The target is a bacterial YdhG-like domain-containing protein. Its site is a mostly helical surface, where alanines and larger nonpolar side chains lie among charged ones.

Target sequence: MFAPKVRKHAPHQFVLDAIEHLSPATRPMFGCLAVYLQEKIVFILRDRPRAPQDNGLWIATTIEHHASLRRDFPNLRSIGVLGKDVTGWQILPADAPDFEEAALRACAMVEARDPRIGKIPKARRKPKSRR

The binder is a 116-residue nanobody, and it starts as: QVQLQESGGGLVQPGGSLRLSCAASGDISRIVFKGWYRQSPGKQRELVATILPGNIIYHVYSVKGRFTISRENAKNAWYLQMNSLKPEDTGVYYCHAFMRGSRDSWGQGTQVTVSS

The two are predicted to dock like this:
């Protein structure tokens, strides 16, 4: 008899397992998990009931890298949950048939320090209209 | 430019075992991760197992507990030990390397047939 699976603590836990040796830091964000290596954000792991088409592994990148990353990842696309404007984020969708393979490839690219993955977050948010 | 050569495929009865080998030559220092894929009749090529940097090993659910990926760095080789083989495991098995600065390197494929 196949036992039912128990939900993991983190969305898409296998991603964190694959980069554990890089000592990632994580920060929870309302059902998502931001993943950092040193000062760089590299991924967001999303598994939320709302807008499930944007669940998966979000790659932190810039618009200039979208075309080359899409050649490496056939199902990579821009996210929709932030509106119509194209952002730097590119998603490996959880509902894509290649999700596990693509996510592991992204982990390996981070290990290899592919310059297209990872950003140092800008300090743009201001506490109480402060900035 | 990395060349990959598979060996070890063949015909085996259900419940049997095979060991696939992949030998890598050329610019092997550029390999970032490596693994095995398979293509069953009428299906797309799918991941079977991979070795990530830091010796992190991943096996897809359908083969866990039966297949074991391993490597031998001195020979620039990696292996797939396949135990408790089922007819559903029949297909062409490809070794794979993901290369820094390039897309992918694939072997030619080796046939595995599990049949009475």
């Amino acid at each position: 008899m196949f036992a039912p699976k128990v939900r993991k603590h983190a969305p898409h836990q296998f991603v964190l397992d694959a980069i554990e040796h890089l000592s990632p830091a994580t920060r929870p964000m309302f059902g998502c998990l931001a993943v950092y290596l040193q000062e760089k954000i590299v991924f967001i792991l999303r598994d939320r009931p709302r807008a499930p088409q944007d669940n998966g592994l979000w790659i932190a990148t810039t618009i200039e890298h979208h075309a080359s990353l899409r050649r490496d990842f056939p199902n990579l696309r821009s996210i929709g949950v932030l509106g119509k404007d194209v952002t730097g984020w590119q998603i490996l969708p959880a509902d894509a048939p290649d999700f596990e393979e693509a996510a592991l490839r992204a982990c390996a690219m981070v290990e290899a320090r592919d310059p297209r993955i990872g950003k140092i977050p800008k300090a743009r948010r201001k506490p109480k209209s402060r900035r | 430019q990395v060349q990959l050569q598979e060996s070890g495929g063949g015909l085996v009865q259900p419940g049997g075992s095979l060991r696939l080998s992949c030998a890598a030559s050329g610019d092997i220092s550029r390999i970032v991760f490596k693994g095995w894929y398979r293509q069953s009749p009428g299906k797309q090529r799918e991941l079977v197992a991979t070795i990530l940097p830091g010796n992190i090993i991943y096996h897809v659910y359908s083969v866990k507990g039966r297949f074991t990926i391993s490597r031998e760095n001195a020979k620039n080789a990696w292996y797939l030990q396949m135990n408790s083989l089922k007819p559903e495991d029949t297909g062409v098995y490809y070794c794979h390397a993901f290369m820094r600065g390039s897309r992918d390197s694939w072997g030619q494929g080796t046939q595995v047939t599990v049949s009475s």

All structures and binding changes here are computational predictions, unconfirmed by measurement. Numbering runs sequentially along each chain, without an antibody scheme. Each step makes substitutions in the best binder so far, called the reference, and only an improvement is carried forward.

## Step 1: Positions 33, 34 and 56

Can you tell me whether phenylalanine 33 to leucine, lysine 34 to arginine and isoleucine 56 to valine improve affinity? Yes, predicted affinity improves greatly, and this becomes the reference.

In CDR1, the first binding loop, Phe33 touches target Arg105 and Ala108, while leucine keeps only Ala108. Position 34 makes no lasting contact either way. In CDR2, Ile56 rests on target Ala18, which valine merely grazes. Binder Arg100 gains target Ala112, but these contacts hardly explain so large a gain.

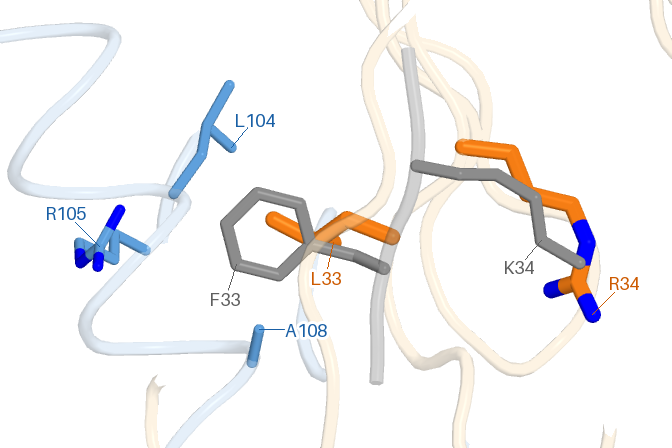
Phenylalanine 33 to leucine and lysine 34 to arginine, old side chains gray and new orange, with target Leu104, Arg105 and Ala108 in blue. Only one of the repeated predictions is pictured each time, with dashes for its possible hydrogen bonds; a bond that most other predictions lack is treated as absent in the text.

## Step 2: Positions 32, 33 and 55

Do valine 32 to isoleucine, leucine 33 to phenylalanine and asparagine 55 to glycine affect binding? They seem to: modelled binding improves, and all three enter the reference.

The binder shifts, and the restored Phe33 now meets target Ala18, Leu104 and Cys107, a nonpolar patch that plausibly suits a ring. Position 32 keeps target Ala108 and Glu111, and position 55 stays out of contact. Binder Thr50 reaches target Leu104, while binder Tyr37 loses its hydrogen bond to target Glu101. No single substitution can take the credit.

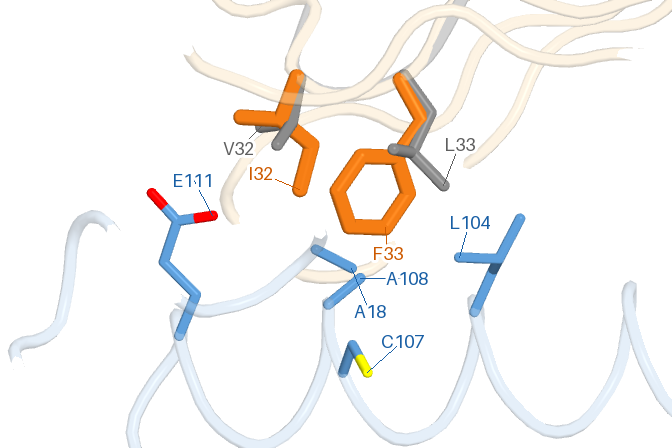
Leucine 33 to phenylalanine and valine 32 to isoleucine near target Ala18, Leu104, Cys107 and Glu111, the old binder overlaid on the new pose.

## Step 3: Positions 52, 98 and 100

How would you evaluate leucine 52 to phenylalanine, phenylalanine 98 to glycine and arginine 100 to lysine? Predicted affinity decreases sharply, so the reference stands.

The variant cannot be placed reliably. In the reference, Leu52 lies against target Phe14, Asp17 and Ala18. In CDR3, Phe98 covers target Leu104 and Arg105, and Arg100 forms a salt bridge with target Glu111. Glycine removes that cover and may loosen the loop.

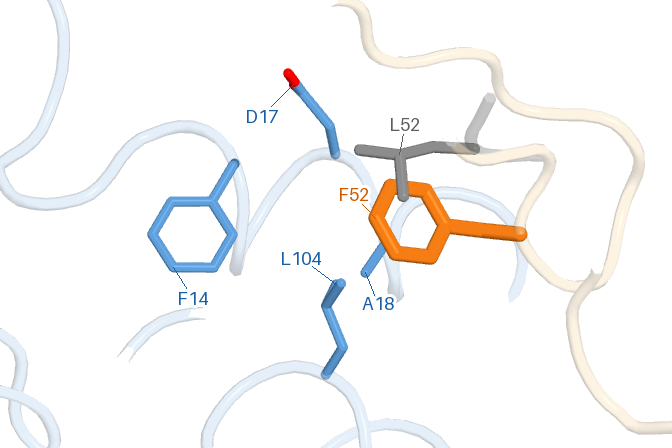
Leucine 52 to phenylalanine beside target Phe14, Asp17, Ala18 and Leu104.

## Step 4: Positions 32, 58 and 100

What do isoleucine 32 to valine, tyrosine 58 to phenylalanine and arginine 100 to tyrosine do to the complex? They are predicted to weaken it greatly.

No trustworthy pose emerges. Valine offers less bulk to target Ala108 and Glu111, the ring beside target Phe14 loses its hydroxyl, and tyrosine cannot replace the charge that pairs with target Glu111. Any of these could contribute.

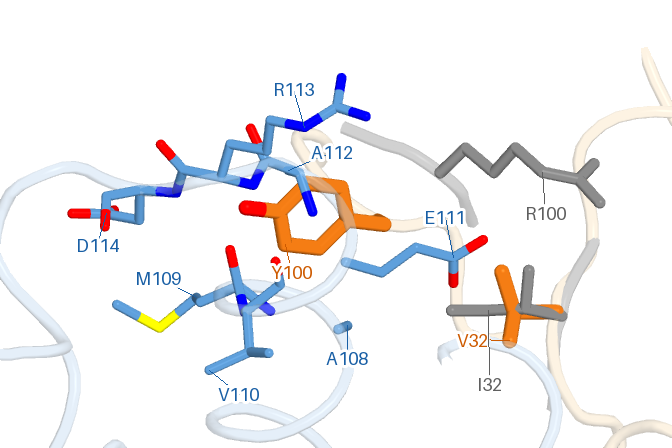
Arginine 100 to tyrosine and isoleucine 32 to valine, overlaid on the reference pose near target Ala108, Glu111 and Ala112.

## Step 5: Positions 53, 98 and 100

Would you say that proline 53 to arginine, phenylalanine 98 to leucine and arginine 100 to tyrosine improve affinity? No, computed affinity drops steeply.

Binder Pro53 touches target Ala18 and His21. Arginine there hydrogen-bonds to His21 and takes over the salt bridge to target Glu111 from position 100. Binder Leu98 still reaches target Leu104 and Arg105. These reasonable contacts leave the drop unexplained, though losing proline's rigidity may matter.

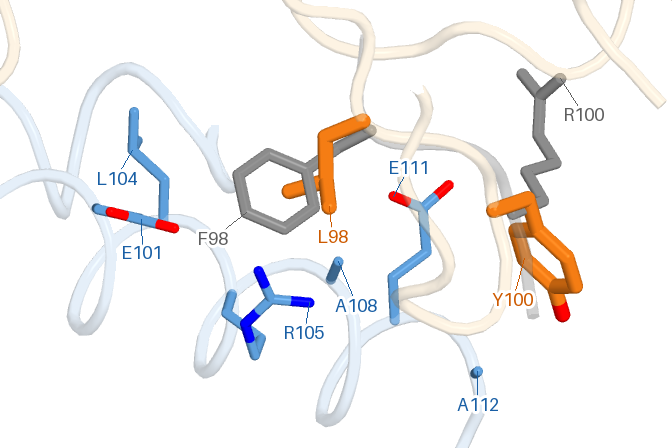
Phenylalanine 98 to leucine and arginine 100 to tyrosine with target Leu104, Arg105, Glu111 and Ala112.

## Step 6: Positions 32, 58 and 98

Is binding affected by isoleucine 32 to asparagine, tyrosine 58 to aspartate and phenylalanine 98 to leucine? Apparently so: predicted binding is much weaker.

The new placement is uncertain. Binder Ile32 and Tyr58 ordinarily meet target Ala108 and Phe14, respectively, and polar replacements probably pay a price for leaving water to face such surfaces.

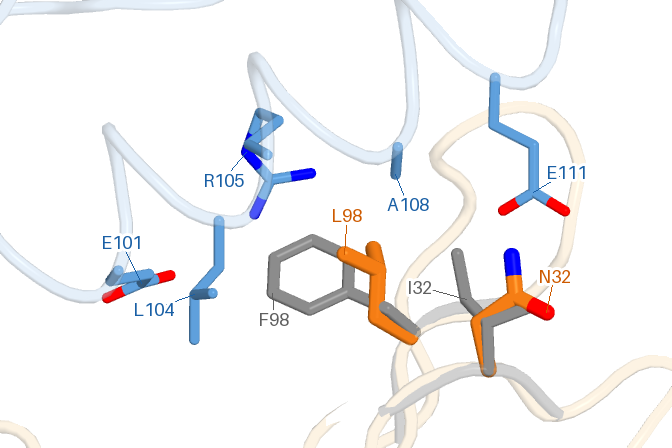
Phenylalanine 98 to leucine and isoleucine 32 to asparagine, overlaid on the reference pose near target Leu104, Arg105, Ala108 and Glu111.

## Step 7: Positions 53, 58 and 98

What effect on affinity do you expect from proline 53 to phenylalanine, tyrosine 58 to arginine and phenylalanine 98 to threonine? The prediction is a large decrease.

Without a dependable pose, we reason from the old contacts. The rings against target Phe14 and Leu104 both disappear, while a bulky new one may crowd target Ala18 and His21.

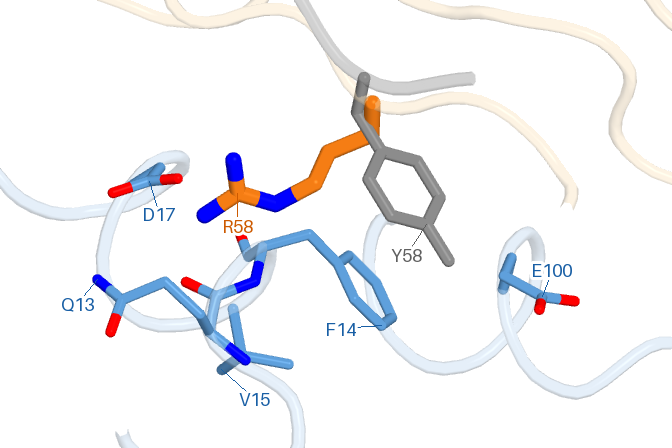
Tyrosine 58 to arginine, overlaid on the reference pose near target Phe14, Asp17 and Glu100.

## Step 8: Positions 53, 102 and 104

What happens to the complex with proline 53 to tyrosine, serine 102 to aspartate and aspartate 104 to valine? Its modelled strength falls greatly.

Again the pose is unresolved. Binder Asp104 sits near the like charge of target Glu101 but pairs with target Arg105, so valine removes an attraction along with a possible repulsion. Replacing binder Ser102 would also bring a charge against the nonpolar target Ala108 and Met109.

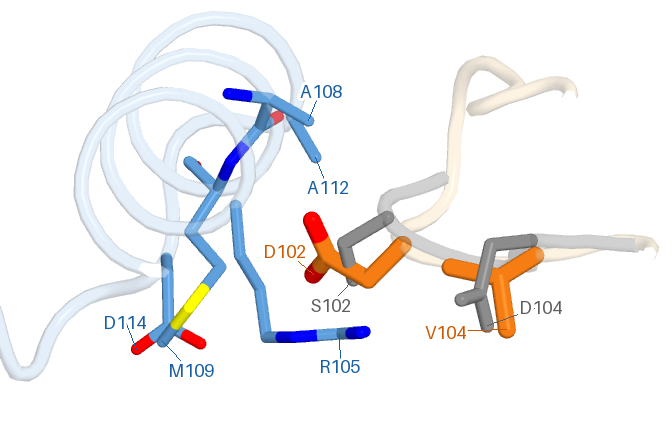
Serine 102 to aspartate and aspartate 104 to valine, overlaid on the reference pose near target Arg105, Ala108 and Met109.

## Step 9: Positions 58, 98 and 104

Could you tell me whether tyrosine 58 to glycine, phenylalanine 98 to methionine and aspartate 104 to serine raise affinity? No, predicted affinity drops a long way.

No convincing arrangement is found. Glycine leaves no side chain for target Phe14, serine has no charge for target Arg105, and flexible methionine may cover target Leu104 less well than a flat ring.

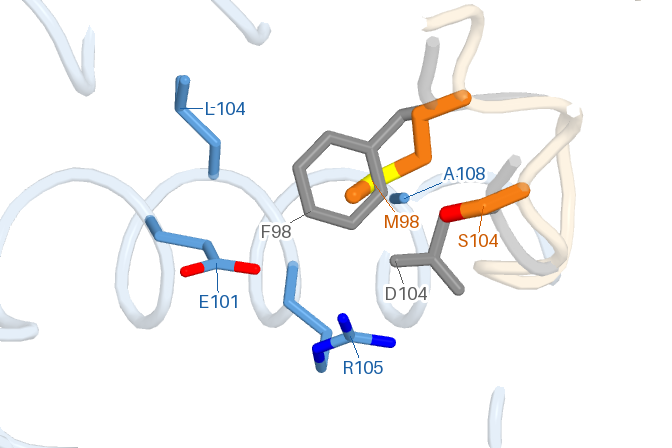
Phenylalanine 98 to methionine and aspartate 104 to serine with target Glu101, Leu104 and Arg105.

## Step 10: Positions 33, 58 and 104

Do phenylalanine 33 to leucine, tyrosine 58 to phenylalanine and aspartate 104 to glycine change binding? It seems so: computed binding weakens severely.

The binder docks differently. Its Leu33 retains target Leu104 but misses Ala18 and Cys107, and its Phe58 leaves target Phe14 for Ala108, Met109 and Ala112. The salt bridge to target Arg105 vanishes. Together, the old side chains may help set the orientation.

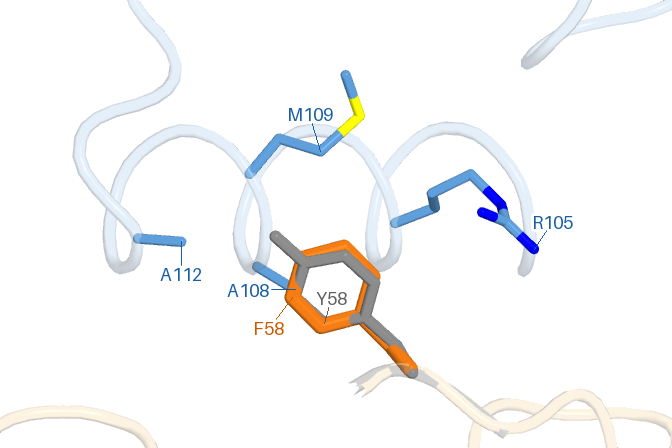
Tyrosine 58 to phenylalanine near target Ala108, Met109 and Ala112, the old binder overlaid on the new pose.

## Step 11: Positions 32, 98 and 102

How would you judge isoleucine 32 to leucine, phenylalanine 98 to tryptophan and serine 102 to alanine? There is no discernible effect on predicted affinity, so the reference stays.

Binder Leu32 keeps target Glu111 and binder Ala102 keeps target Met109. Both give up target Ala108, which the new tryptophan touches in place of Leu104. Binder Asp104 loses both its salt bridge and its like-charge neighbor, while binder Tyr58 and Val60 reach target Glu100. Gains and losses may cancel.

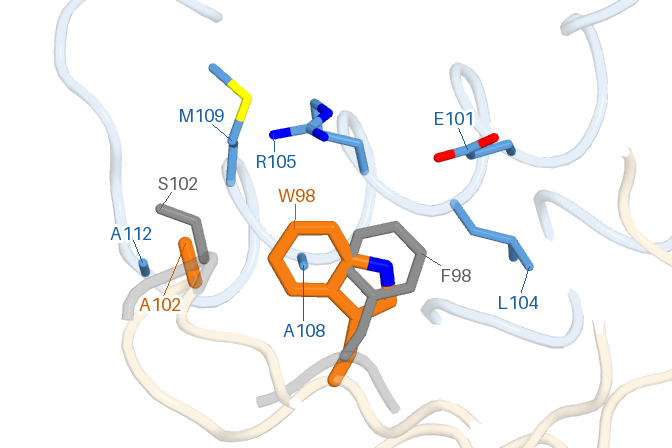
Phenylalanine 98 to tryptophan and serine 102 to alanine with target Leu104, Arg105, Ala108 and Met109.

## Step 12: Positions 33, 101 and 104

What do phenylalanine 33 to leucine, glycine 101 to histidine and aspartate 104 to glutamate do to the strength of the complex? They are expected to reduce it greatly.

Glutamate preserves the bridge to target Arg105, and histidine finds no stable partner where glycine brushes target Ala112. As the binder moves, its Leu33 touches only target Ala108. Leaving the patch at target Ala18, Leu104 and Cys107 is a plausible cost.

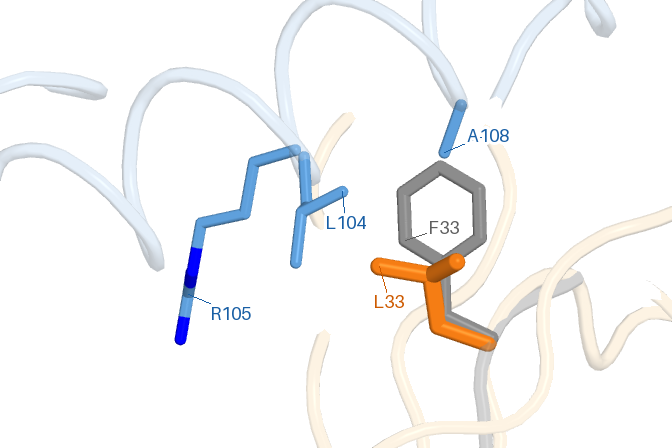
Phenylalanine 33 to leucine near target Leu104, Arg105 and Ala108, the old binder overlaid on the new pose.

## Step 13: Positions 33, 100 and 104

Might phenylalanine 33 to valine, arginine 100 to methionine and aspartate 104 to glutamate improve affinity? No, modelled affinity drops sharply.

The binder slides, and its Val33 reaches only target Ala108. Methionine skims target Ala112 and cannot form a salt bridge with Glu111. Glutamate still pairs with target Arg105, so that pairing alone appears insufficient.

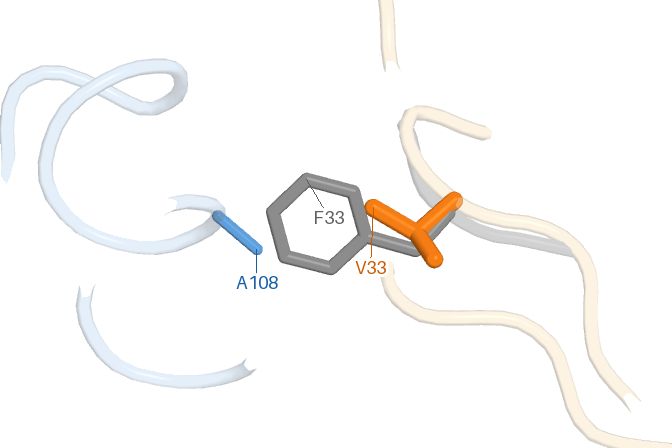
Phenylalanine 33 to valine near target Ala108, the old binder overlaid on the new pose.

## Step 14: Positions 52, 98 and 102

Does binding respond to leucine 52 to arginine, phenylalanine 98 to leucine and serine 102 to leucine? It appears to: predicted binding is far weaker.

The pose is too uncertain to read. Arginine could in principle pair with target Asp17, but it would also bring charge against target Phe14 and Ala18. Leucine at 102 may be too bulky beside target Ala108 and Met109.

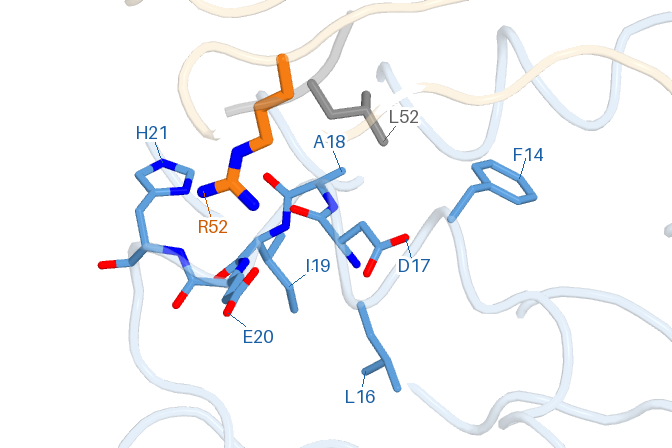
Leucine 52 to arginine, overlaid on the reference pose near target Phe14, Asp17 and Ala18.

## Step 15: Positions 33, 52 and 58

How do you assess phenylalanine 33 to tyrosine, leucine 52 to phenylalanine and tyrosine 58 to phenylalanine? Computed affinity decreases greatly.

Binder Tyr33 hydrogen-bonds to the backbone of target Ala18 but loses target Leu104. Binder Phe52 trades target Phe14 for Leu104, while binder Phe58 keeps Phe14. Binder Pro53 parts from target Ala18, and framework contacts with target Pro97 and Glu100 disappear. Extra bulk may disturb a close fit despite the new hydrogen bond.

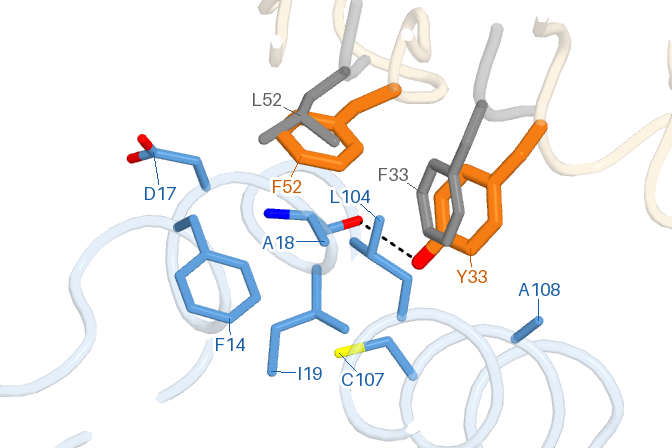
Phenylalanine 33 to tyrosine and leucine 52 to phenylalanine with target Phe14, Ala18, Leu104 and Cys107.

## Step 16: Positions 58, 98 and 100

What becomes of the complex with tyrosine 58 to isoleucine, phenylalanine 98 to glycine and arginine 100 to asparagine? It is predicted to be much weaker.

In a displaced pose, isoleucine meets target Asp17 and Ala18 instead of Phe14, glycine scarcely reaches target Arg105, and asparagine loses target Glu111. Binder Ile32 also loses its contacts, suggesting that the disturbance spreads between loops.

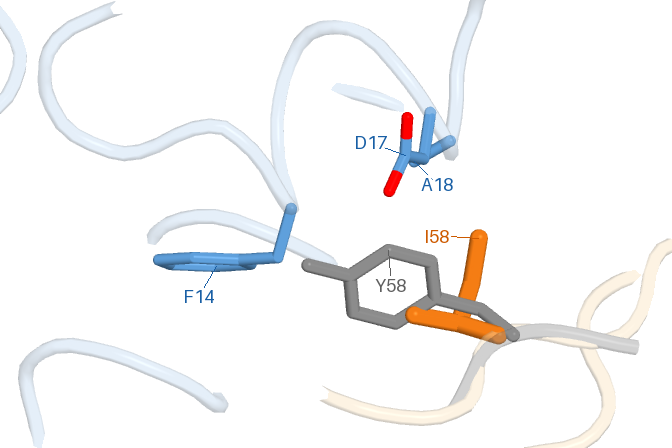
Tyrosine 58 to isoleucine near target Phe14, Asp17 and Ala18, the old binder overlaid on the new pose.

## What this target wants

The best design comes from step 2, with a confidently modelled interface and far better predicted binding than the start. It carries valine 32 to isoleucine, lysine 34 to arginine, asparagine 55 to glycine and isoleucine 56 to valine.

Final sequence: QVQLQESGGGLVQPGGSLRLSCAASGDISRIIFRGWYRQSPGKQRELVATILPGGVIYHVYSVKGRFTISRENAKNAWYLQMNSLKPEDTGVYYCHAFMRGSRDSWGQGTQVTVSS

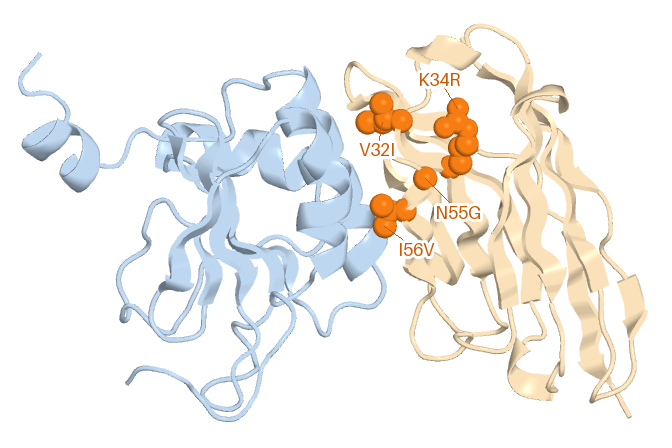
The final complex, target pale blue and binder pale orange, with side chains that differ from the start as orange spheres.

The predictions favor a closely fitted nonpolar center. Binder Phe33 sits against target Ala18, Leu104 and Cys107, with binder Ile32 on target Ala108. Binder Leu52, Pro53 and Tyr58 cover target Phe14, Asp17, Ala18 and His21. A large aromatic at binder position 98 and a small residue at 102 cover the stretch from target Leu104 to Met109, where tryptophan and alanine are tolerated together with leucine at 32.

Around this center, the favored design pairs charges: binder Arg100 with target Glu111, binder Asp104 with target Arg105, and framework Arg45 with target Glu101.

In this pose, the predictions disfavor smaller side chains at 33 or 98, added bulk at 52 or 53, charge against the nonpolar center, and replacing binder Tyr58, Arg100 or Asp104. Because every step changes three positions together, each of these preferences remains an inference.